Swapping Residues in a Nanobody Against TusD

Target, the sulfurtransferase complex subunit TusD from Alteromonas (possibly one domain of it): MLTYSMLITSAPYDGDRIRNAQQFAHALVDNPEANLLNIFFYQRGVLNANCLGIPPSGRFNVYKGWCEIATRGVISLQVCITAAGKRGIISQQEQDENDLPGHTLQAPFQQTGLADFFTQLHDADRLVQF
Starting binder, a nanobody of 120 residues: QVQLQESGGGLVQPGGSLRLSCTASESDILIFEMGWYRQISGKERELVARITDDGEDIDYSDSVKGRFTITRDNTKNTVYLQMNSLKRGDTAVYYCNAALIYGLTGQSIWGQGTQVTVSS

The two are predicted to dock like this:
Amino acid sequence: MLTYSMLITSAPYDGDRIRNAQQFAHALVDNPEANLLNIFFYQRGVLNANCLGIPPSGRFNVYKGWCEIATRGVISLQVCITAAGKRGIISQQEQDENDLPGHTLQAPFQQTGLADFFTQLHDADRLVQF
Amino acid sequence: QVQLQESGGGLVQPGGSLRLSCTASESDILIFEMGWYRQISGKERELVARITDDGEDIDYSDSVKGRFTITRDNTKNTVYLQMNSLKRGDTAVYYCNAALIYGLTGQSIWGQGTQVTVSS
């Protein structure tokens, strides 16, 4: 059995990159010889966690696609705290603390630091980036 | 082991320009962030500039804003620091830093440093 971590740095709907990432994640979930440990969203990739995103006409909802993967595989969806905050991907707690008009981050996405991601990566046999 | 190689330092007059470069030694690395720090003799290292691998997040220290520009060439795993309007207070050893994954190990690594001296 091989263990995988996934790193997402592409924005939703930027070509086919996220569609390919979600297909790969589903394939790992379906493979008894693979174990998908976590999916870490960094840089522009944090935009995938925006629960308020409206898909372009004819496109599948990327946010809901990640939620389905997390449910199917019991997979941790981890969003870099600092990259997310800079891009308006904020929790309800951050909304309240900063007196902001709304928030965009909710379960199953959770905030994680880059140091914690490096620690978790120690348990992975493979890292795949999209 | 990944190593960072800096170049481009030297002696320059006030008001002059220098361009630093820093290249990672391995081709199969995933770099999250690269940047430049400097150490004035007898002081702690301080941030000068840093840039994410996609080029979308750039930070400058207040002391260099408007004078220095950081850029990346991802095809060469190289970061550049264009240093314009140099002042005597910019004299320091400049260190490249990168946050990266090589193999499955995440790490923050430093170059050996390059001296920049601004004097008339």

Residues are numbered straight along each chain, not by an antibody scheme. The target site mixes two characters. One part is greasy: L7, L114, F117, F118, L121 and L127. Another is positively charged: R44, K86, R87 and R126. Polar or small residues such as Y42, Q43, H122, A124 and Q129 lie among them. The binder faces the site with its three loops, CDR1, CDR2 and CDR3.

Everything below is computed, the structures and the outcomes alike: a model's confidence in the predicted interface, not a laboratory measurement, settles each answer. Whether any of these designs really binds is unknown. Each variant is compared with the parent, the best design so far, which at first is the starting binder. That binder has no pose firm enough for its contacts to be read.

1. Q: How is binding to TusD affected by F32Y in CDR1 together with L104N in CDR3? A: Negatively, by prediction, so the parent stays as it is. Neither design has a pose that can be trusted, so no contacts account for the drop. In chemical terms, Y32 adds a hydroxyl to an aromatic ring, while N104 puts a polar group where a greasy one was. The second change may suit a partly greasy site poorly, but the two swaps are not separated.

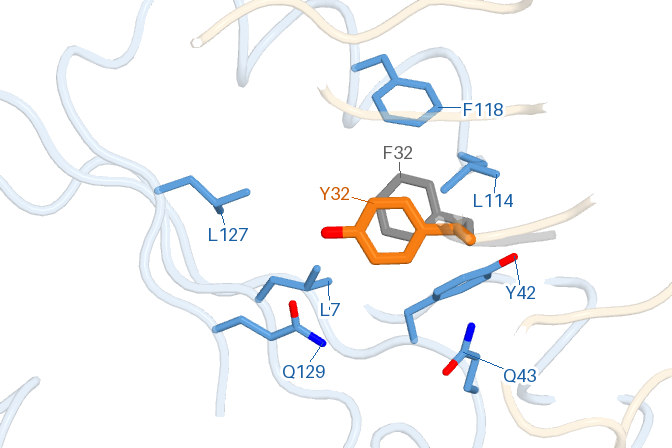
F32Y, old side chain gray and new one orange, with target residues including Y42, L114 and F118 in blue. Each close-up shows one of several predicted models, with close polar atoms joined by dashes; the discussion ignores those that don't recur across predictions.

2. Q: Is the D53N variant, a single swap in CDR2, an improvement over the parent for binding the target? A: No, it is a predicted step backward, and D53 is kept. The swap removes a negative charge and leaves a polar side chain of similar size. Because it is made alone, the loss belongs to it, at least in this parent. No dependable pose shows why.

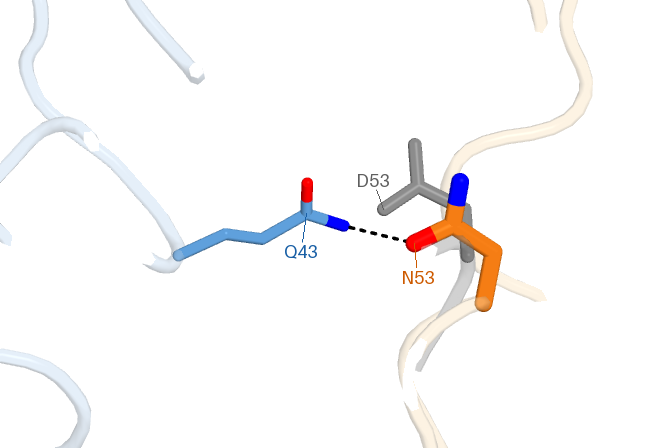
D53N, with Q43 of the target.

3. Q: Estimate whether L30M (CDR1), D54E (CDR2) and G106N (CDR3), made together, improve, impair or maintain binding. A: They likely impair it, on the model's estimate, and none is carried forward. M30 stays greasy and E54 stays negative, only longer, while N106 adds a side chain where glycine has none. There are no readable contacts to say which of the three matters.

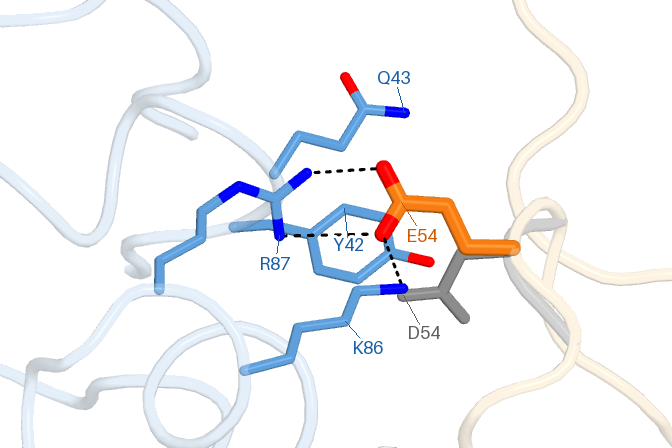
D54E, with the old binder laid onto the new pose, beside Y42, Q43, K86 and R87 of the target.

4. Q: Would F32Y (CDR1), D57Y (CDR2) and G106V (CDR3) be a gain or a loss for binding to the target? A: A loss, as predicted, and the parent is unchanged. D57Y trades a negative charge for a neutral aromatic ring. Near a surface that carries lysine and arginine, that could cost attraction. This is only an inference, since the pose is uncertain and three swaps share the result.

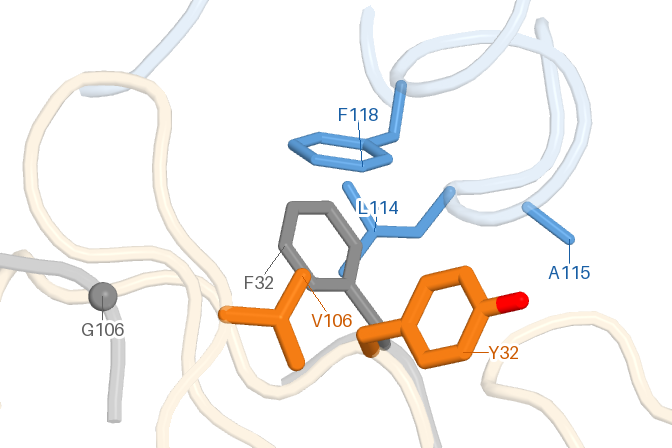
F32Y and G106V, with the old binder laid onto the new pose, near L114, A115 and F118 of the target.

5. Q: Determine whether binding rises after F32G in CDR1 and L104N in CDR3. A: No, it falls in the prediction, and both original residues stay. Glycine takes away the whole side chain at 32, and asparagine makes 104 polar, so the binder gives up greasy surface at two places. That fits the loss, though no firm pose confirms it or divides the blame.

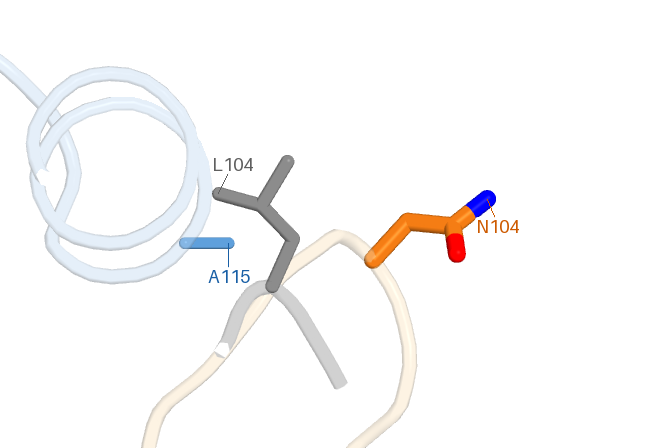
L104N, with the old binder laid onto the new pose, near A115 of the target.

6. Q: Which direction does the affinity for the target move with D54E in CDR2 plus L100I in CDR3? A: Downward, according to the model, so the parent keeps D54 and L100. Both swaps are conservative: E54 is still an acid and I100 is still greasy. Charge and polarity therefore give no ready reason, and there are no reliable contacts to supply one.

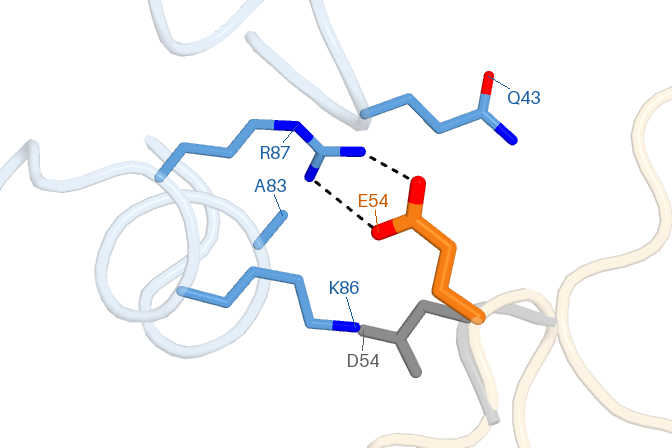
D54E, with the old binder laid onto the new pose, beside Q43, A83, K86 and R87 of the target.

7. Q: How do L100Y, G106P and Q107I, all in CDR3, affect binding? A: Negatively, by prediction, and all three are dropped. Y100 is larger and more polar than leucine, P106 is more rigid than glycine, and I107 is greasy where glutamine is polar. So much changes in one loop that the loss can't be pinned on any one residue, and the pose remains too unsure to help.

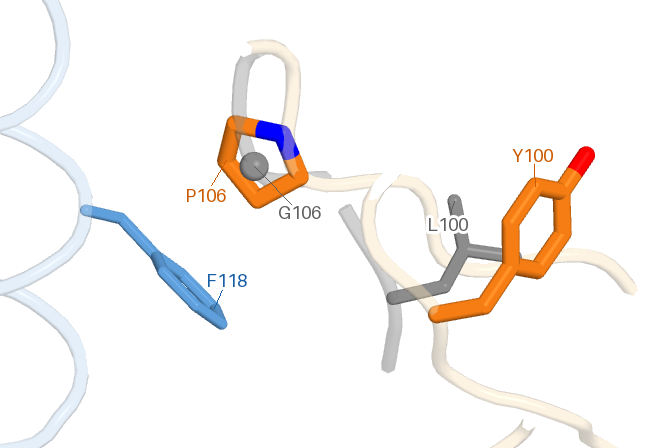
G106P and L100Y, with F118 of the target.

8. Q: Is the T105R variant, a single swap in CDR3, an improvement over the parent for binding TusD? A: Yes, a predicted improvement, and R105 is carried forward. A short polar side chain becomes a long, positively charged one, which now just brushes H122 of the target. The swap is made alone, so the gain is its own. Still, so light a contact hardly explains it. What also changes is that the modelled complex becomes firm enough for contacts to be read.

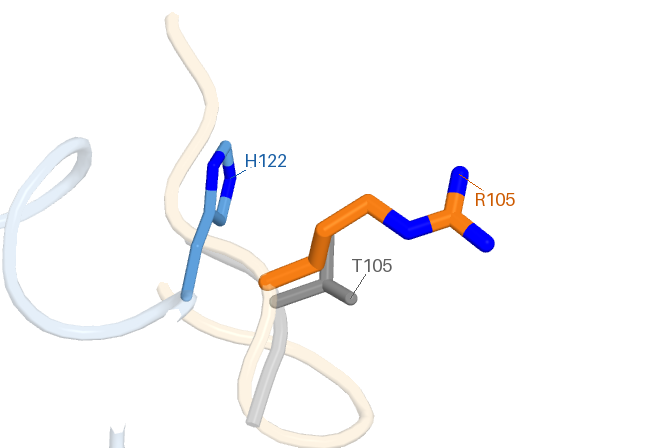
T105R, with H122 of the target.

9. Q: The parent now carries R105. Estimate whether F32H (CDR1) with R105F (CDR3) improves, impairs or maintains binding. A: The pair likely impairs it, and by a large predicted margin, so F32 and R105 stay. In the parent, F32 sits against L7, Y42, L114 and F118, and R105 lightly meets H122. The variant has no trustworthy pose in which to find either contact. Histidine is more polar than phenylalanine, which may suit that greasy pocket less well, but R105 is lost at the same time.

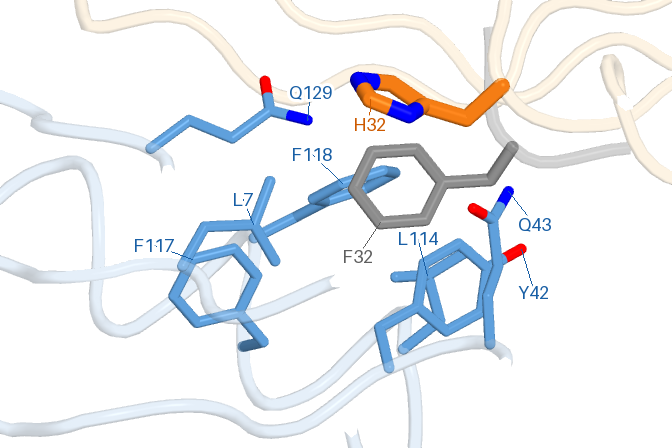
F32H, with target residues including L7, Y42, L114 and F118.

10. Q: Would D54N and D57L in CDR2, with L104H in CDR3, be a gain or a loss for binding to the target? A: A loss, and a large one as modelled; the parent is untouched. Before the swaps, D54 rests on Q43, D57 lies along K86 and forms a salt bridge with R87, and L104 covers L127. Afterward no contact can be read with confidence. Neither N54 nor L57 carries a negative charge, so lost attraction to R87 is a likely part of the cost, though not a proven one.

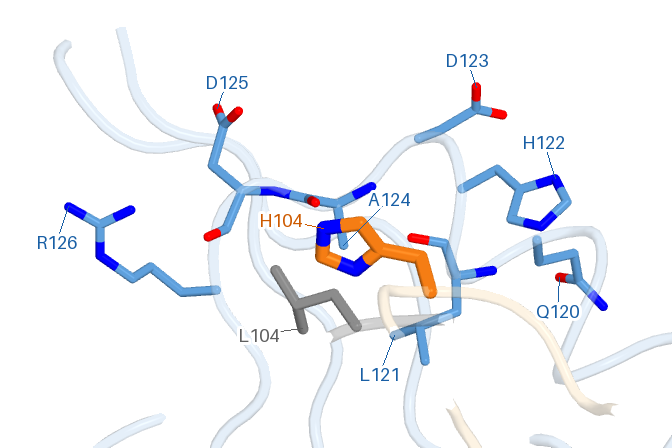
L104H, with the variant laid onto the earlier design's pose, near target residues including L121, H122, D125 and R126.

11. Q: Determine whether binding rises after L30F and F32V in CDR1 and D54T in CDR2. A: No, it falls in the prediction, and the parent holds. There, L30 grazes L7 and Q129, F32 fills the space by L7, Y42, L114 and F118, and D54 lies on Q43. The variant gives no pose worth reading. V32 is still greasy but much smaller than phenylalanine, and T54 has lost its charge. Either could contribute, and the trial doesn't tell them apart.

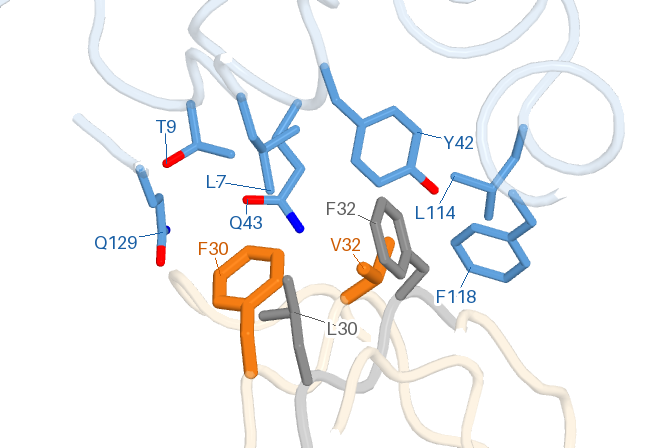
F32V and L30F, with target residues including L7, Y42, L114, F118 and Q129.

12. Q: Which direction does the affinity move with F32L in CDR1 and D53N in CDR2? A: Upward, as predicted, and both swaps join the parent. L32 keeps the contacts with Y42, L114 and F118, gives up L7, and its backbone now hydrogen-bonds to Q43. At 53, aspartate only skims Q43, whereas asparagine hydrogen-bonds to it. D57 loses its packing on K86. The new polar links to Q43 probably help, but the swaps arrive together. D53N alone lost in the starting binder, so its value seems to depend on its surroundings.

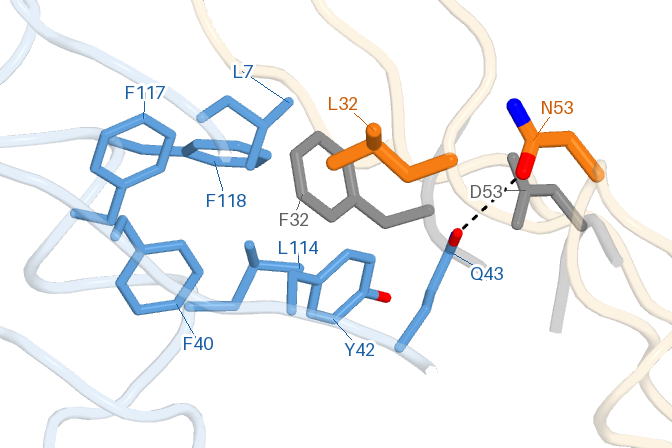
F32L and D53N, with target residues including Y42, Q43, L114 and F118.

13. Q: The parent now has L32, N53 and R105. How is binding affected by Y102F, L104V and S108D, all in CDR3? A: Positively, by prediction, and all three are carried forward. Position 102 has no lasting contact with the target before or after. L104 touches D125, R126 and L127, while the smaller V104 keeps only R126. D108 gains a faint touch on F118. Elsewhere, the side chain of R105 now hydrogen-bonds to the backbone of L121. That new bond may account for part of the gain, but no single swap can claim it.

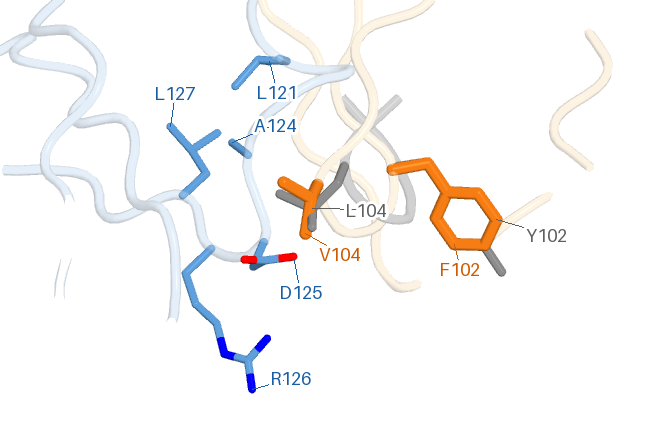
L104V and Y102F, with L121, A124, D125, R126 and L127 of the target.

14. Q: Is the A99W variant, a single swap in CDR3, an improvement over the parent for binding the target? A: No, it is predicted to be on par, and the parent keeps A99. The small alanine rests on F118; the large aromatic tryptophan reaches L114 and A115 as well. Yet L32 gives up its own contact with L114, and R50 of the binder comes near K86, two positive charges side by side. These costs may offset the added greasy contact.

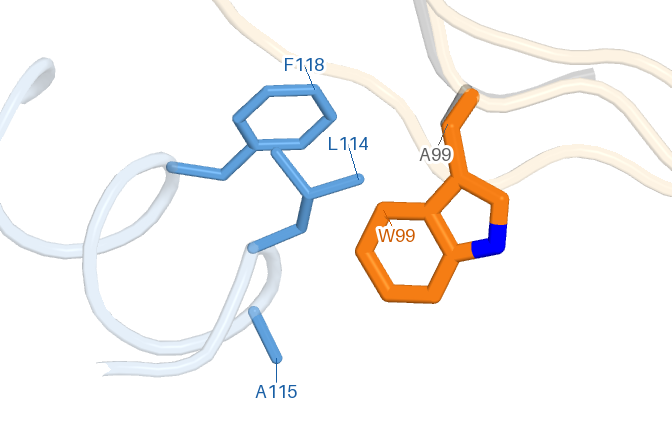
A99W, with L114, A115 and F118 of the target.

15. Q: Estimate whether L32I in CDR1 with R105L in CDR3 improves, impairs or maintains binding. A: It likely impairs binding, with a large predicted drop, so L32 and R105 remain. I32 holds the same three neighbors as L32: Y42, L114 and F118. R105 hydrogen-bonds to the backbones of L121 and A124 and packs against H122, whereas L105 only grazes H122. N53 also loses its hydrogen bond to Q43. Leucine's side chain cannot hydrogen-bond, so the change at 105 looks the likelier cause, though the pair isn't split.

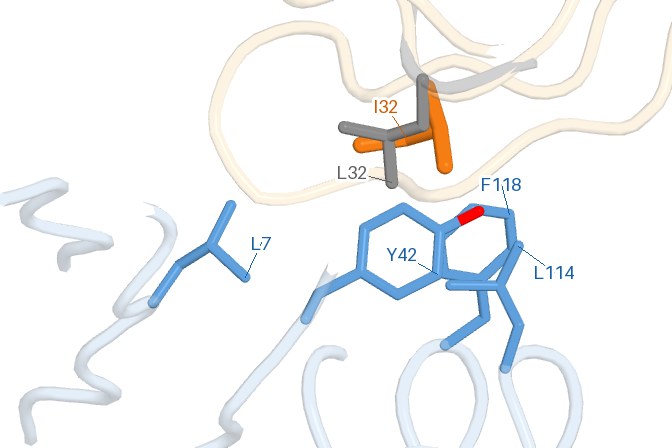
L32I, with L7, Y42, L114 and F118 of the target.

16. Q: Would D57Q, a single swap in CDR2, be a gain or a loss for binding to the target? A: A loss, and a large one by prediction; D57 stays. In the parent, D57 forms a salt bridge with R87. Glutamine is polar but neutral, so it cannot replace that bridge, and the variant has no reliable pose. With nothing else changed, the loss belongs to this swap, and the missing negative charge is the natural inference.

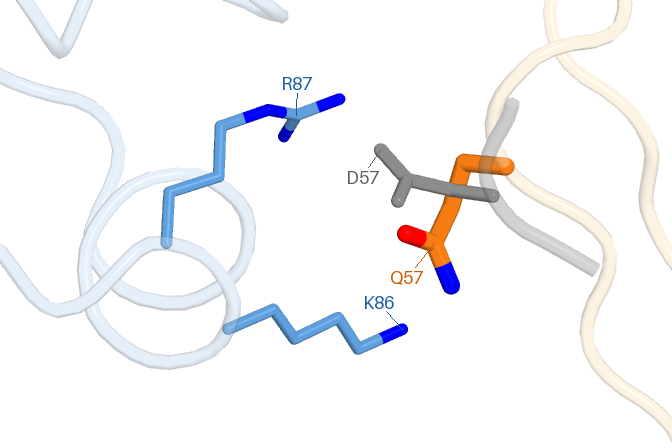
D57Q, with K86 and R87 of the target.

17. Q: Determine whether binding rises after D54M in CDR2 and L100M in CDR3. A: No, it falls far in the prediction, and neither swap is kept. D54 rests on Q43, but M54 finds no lasting contact. Position 100 brushes F118 either way. R105 loses its hydrogen bond to the backbone of L121 and its packing on H122, and A99 comes away from F118. L30 gains Q129, and the backbone of L32 gains a bond to Q43, without making up the difference. Replacing an acid with a greasy side chain at 54 may be to blame, but L100M is not ruled out.

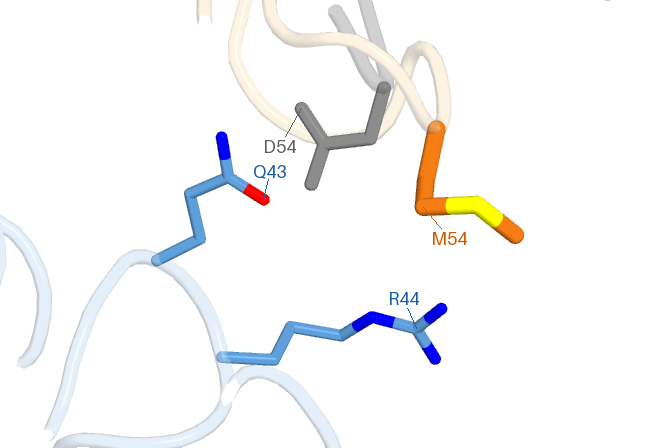
D54M, with Q43 and R44 of the target.

18. Q: Which direction does the affinity for the target move with D54F and D57Y, both in CDR2? A: Downward, and by a wide predicted margin, so both aspartates stay. In the parent, D54 lies on Q43 and D57 bridges to R87. The variant puts neutral aromatic rings at both places, and no contact there can be read with confidence. Losing the charge opposite R87 is a reasonable explanation, with D54F a possible partner in the loss.

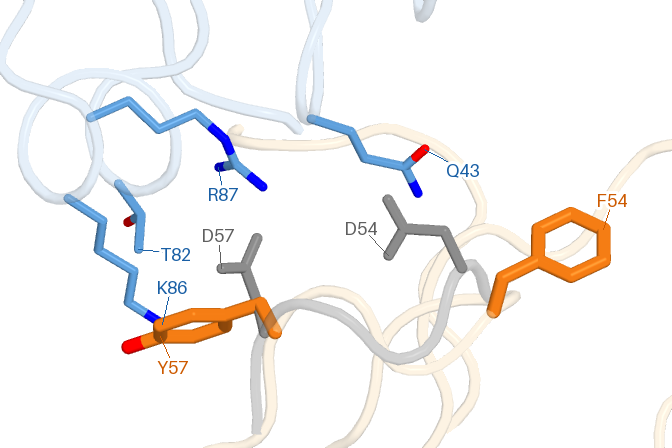
D54F and D57Y, with the variant laid onto the earlier design's pose, beside Q43, T82, K86 and R87 of the target.

The best design is therefore the parent from trial 13: the starting binder with F32L, D53N, Y102F, L104V, T105R and S108D. It is predicted to be far better than the start, with moderate confidence in its modelled interface.
Final binder: QVQLQESGGGLVQPGGSLRLSCTASESDILILEMGWYRQISGKERELVARITNDGEDIDYSDSVKGRFTITRDNTKNTVYLQMNSLKRGDTAVYYCNAALIFGVRGQDIWGQGTQVTVSS

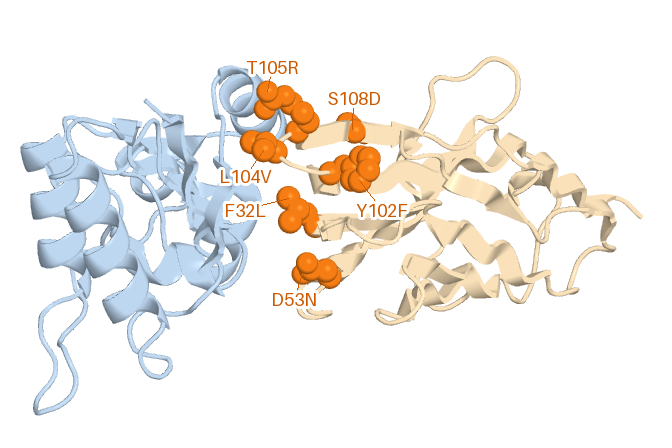
The whole final complex, target pale blue and binder pale orange, with side chains that differ from the start as orange spheres.

What does this target want from a binder? The predictions favor acids in CDR2 facing the positive patch. D57 is the clearest case: it bridges to R87, and the neutral glutamine costs a great deal on its own. E56 and D59 also pair with R87 and K86 in the final model, though neither was varied. D54 is best left alone: every replacement lost, even glutamate, but always in company.

At 32, a greasy side chain that fits against Y42, L114 and F118 is favored. Leucine serves in the best design; tyrosine, glycine, histidine, valine and isoleucine all appeared in losing combinations, so their own effects are uncertain. N53 is worth having beside L32, where it bonds to Q43, but not in the starting binder.

In CDR3, R105 is the key position, with a long side chain that can hydrogen-bond to the target's backbone at L121 and A124. Leucine and phenylalanine there went with large losses. Small A99 suffices against F118, since tryptophan adds contact without benefit. I101, never varied, covers F118, L121 and L127. Valine is accepted at 104, while asparagine and histidine appeared only in losing sets. Changes at L100 and G106 also lost each time, never alone, so caution is the sensible reading.

Above all, the predictions advise against removing negative charge opposite R87 or giving up the arginine at 105.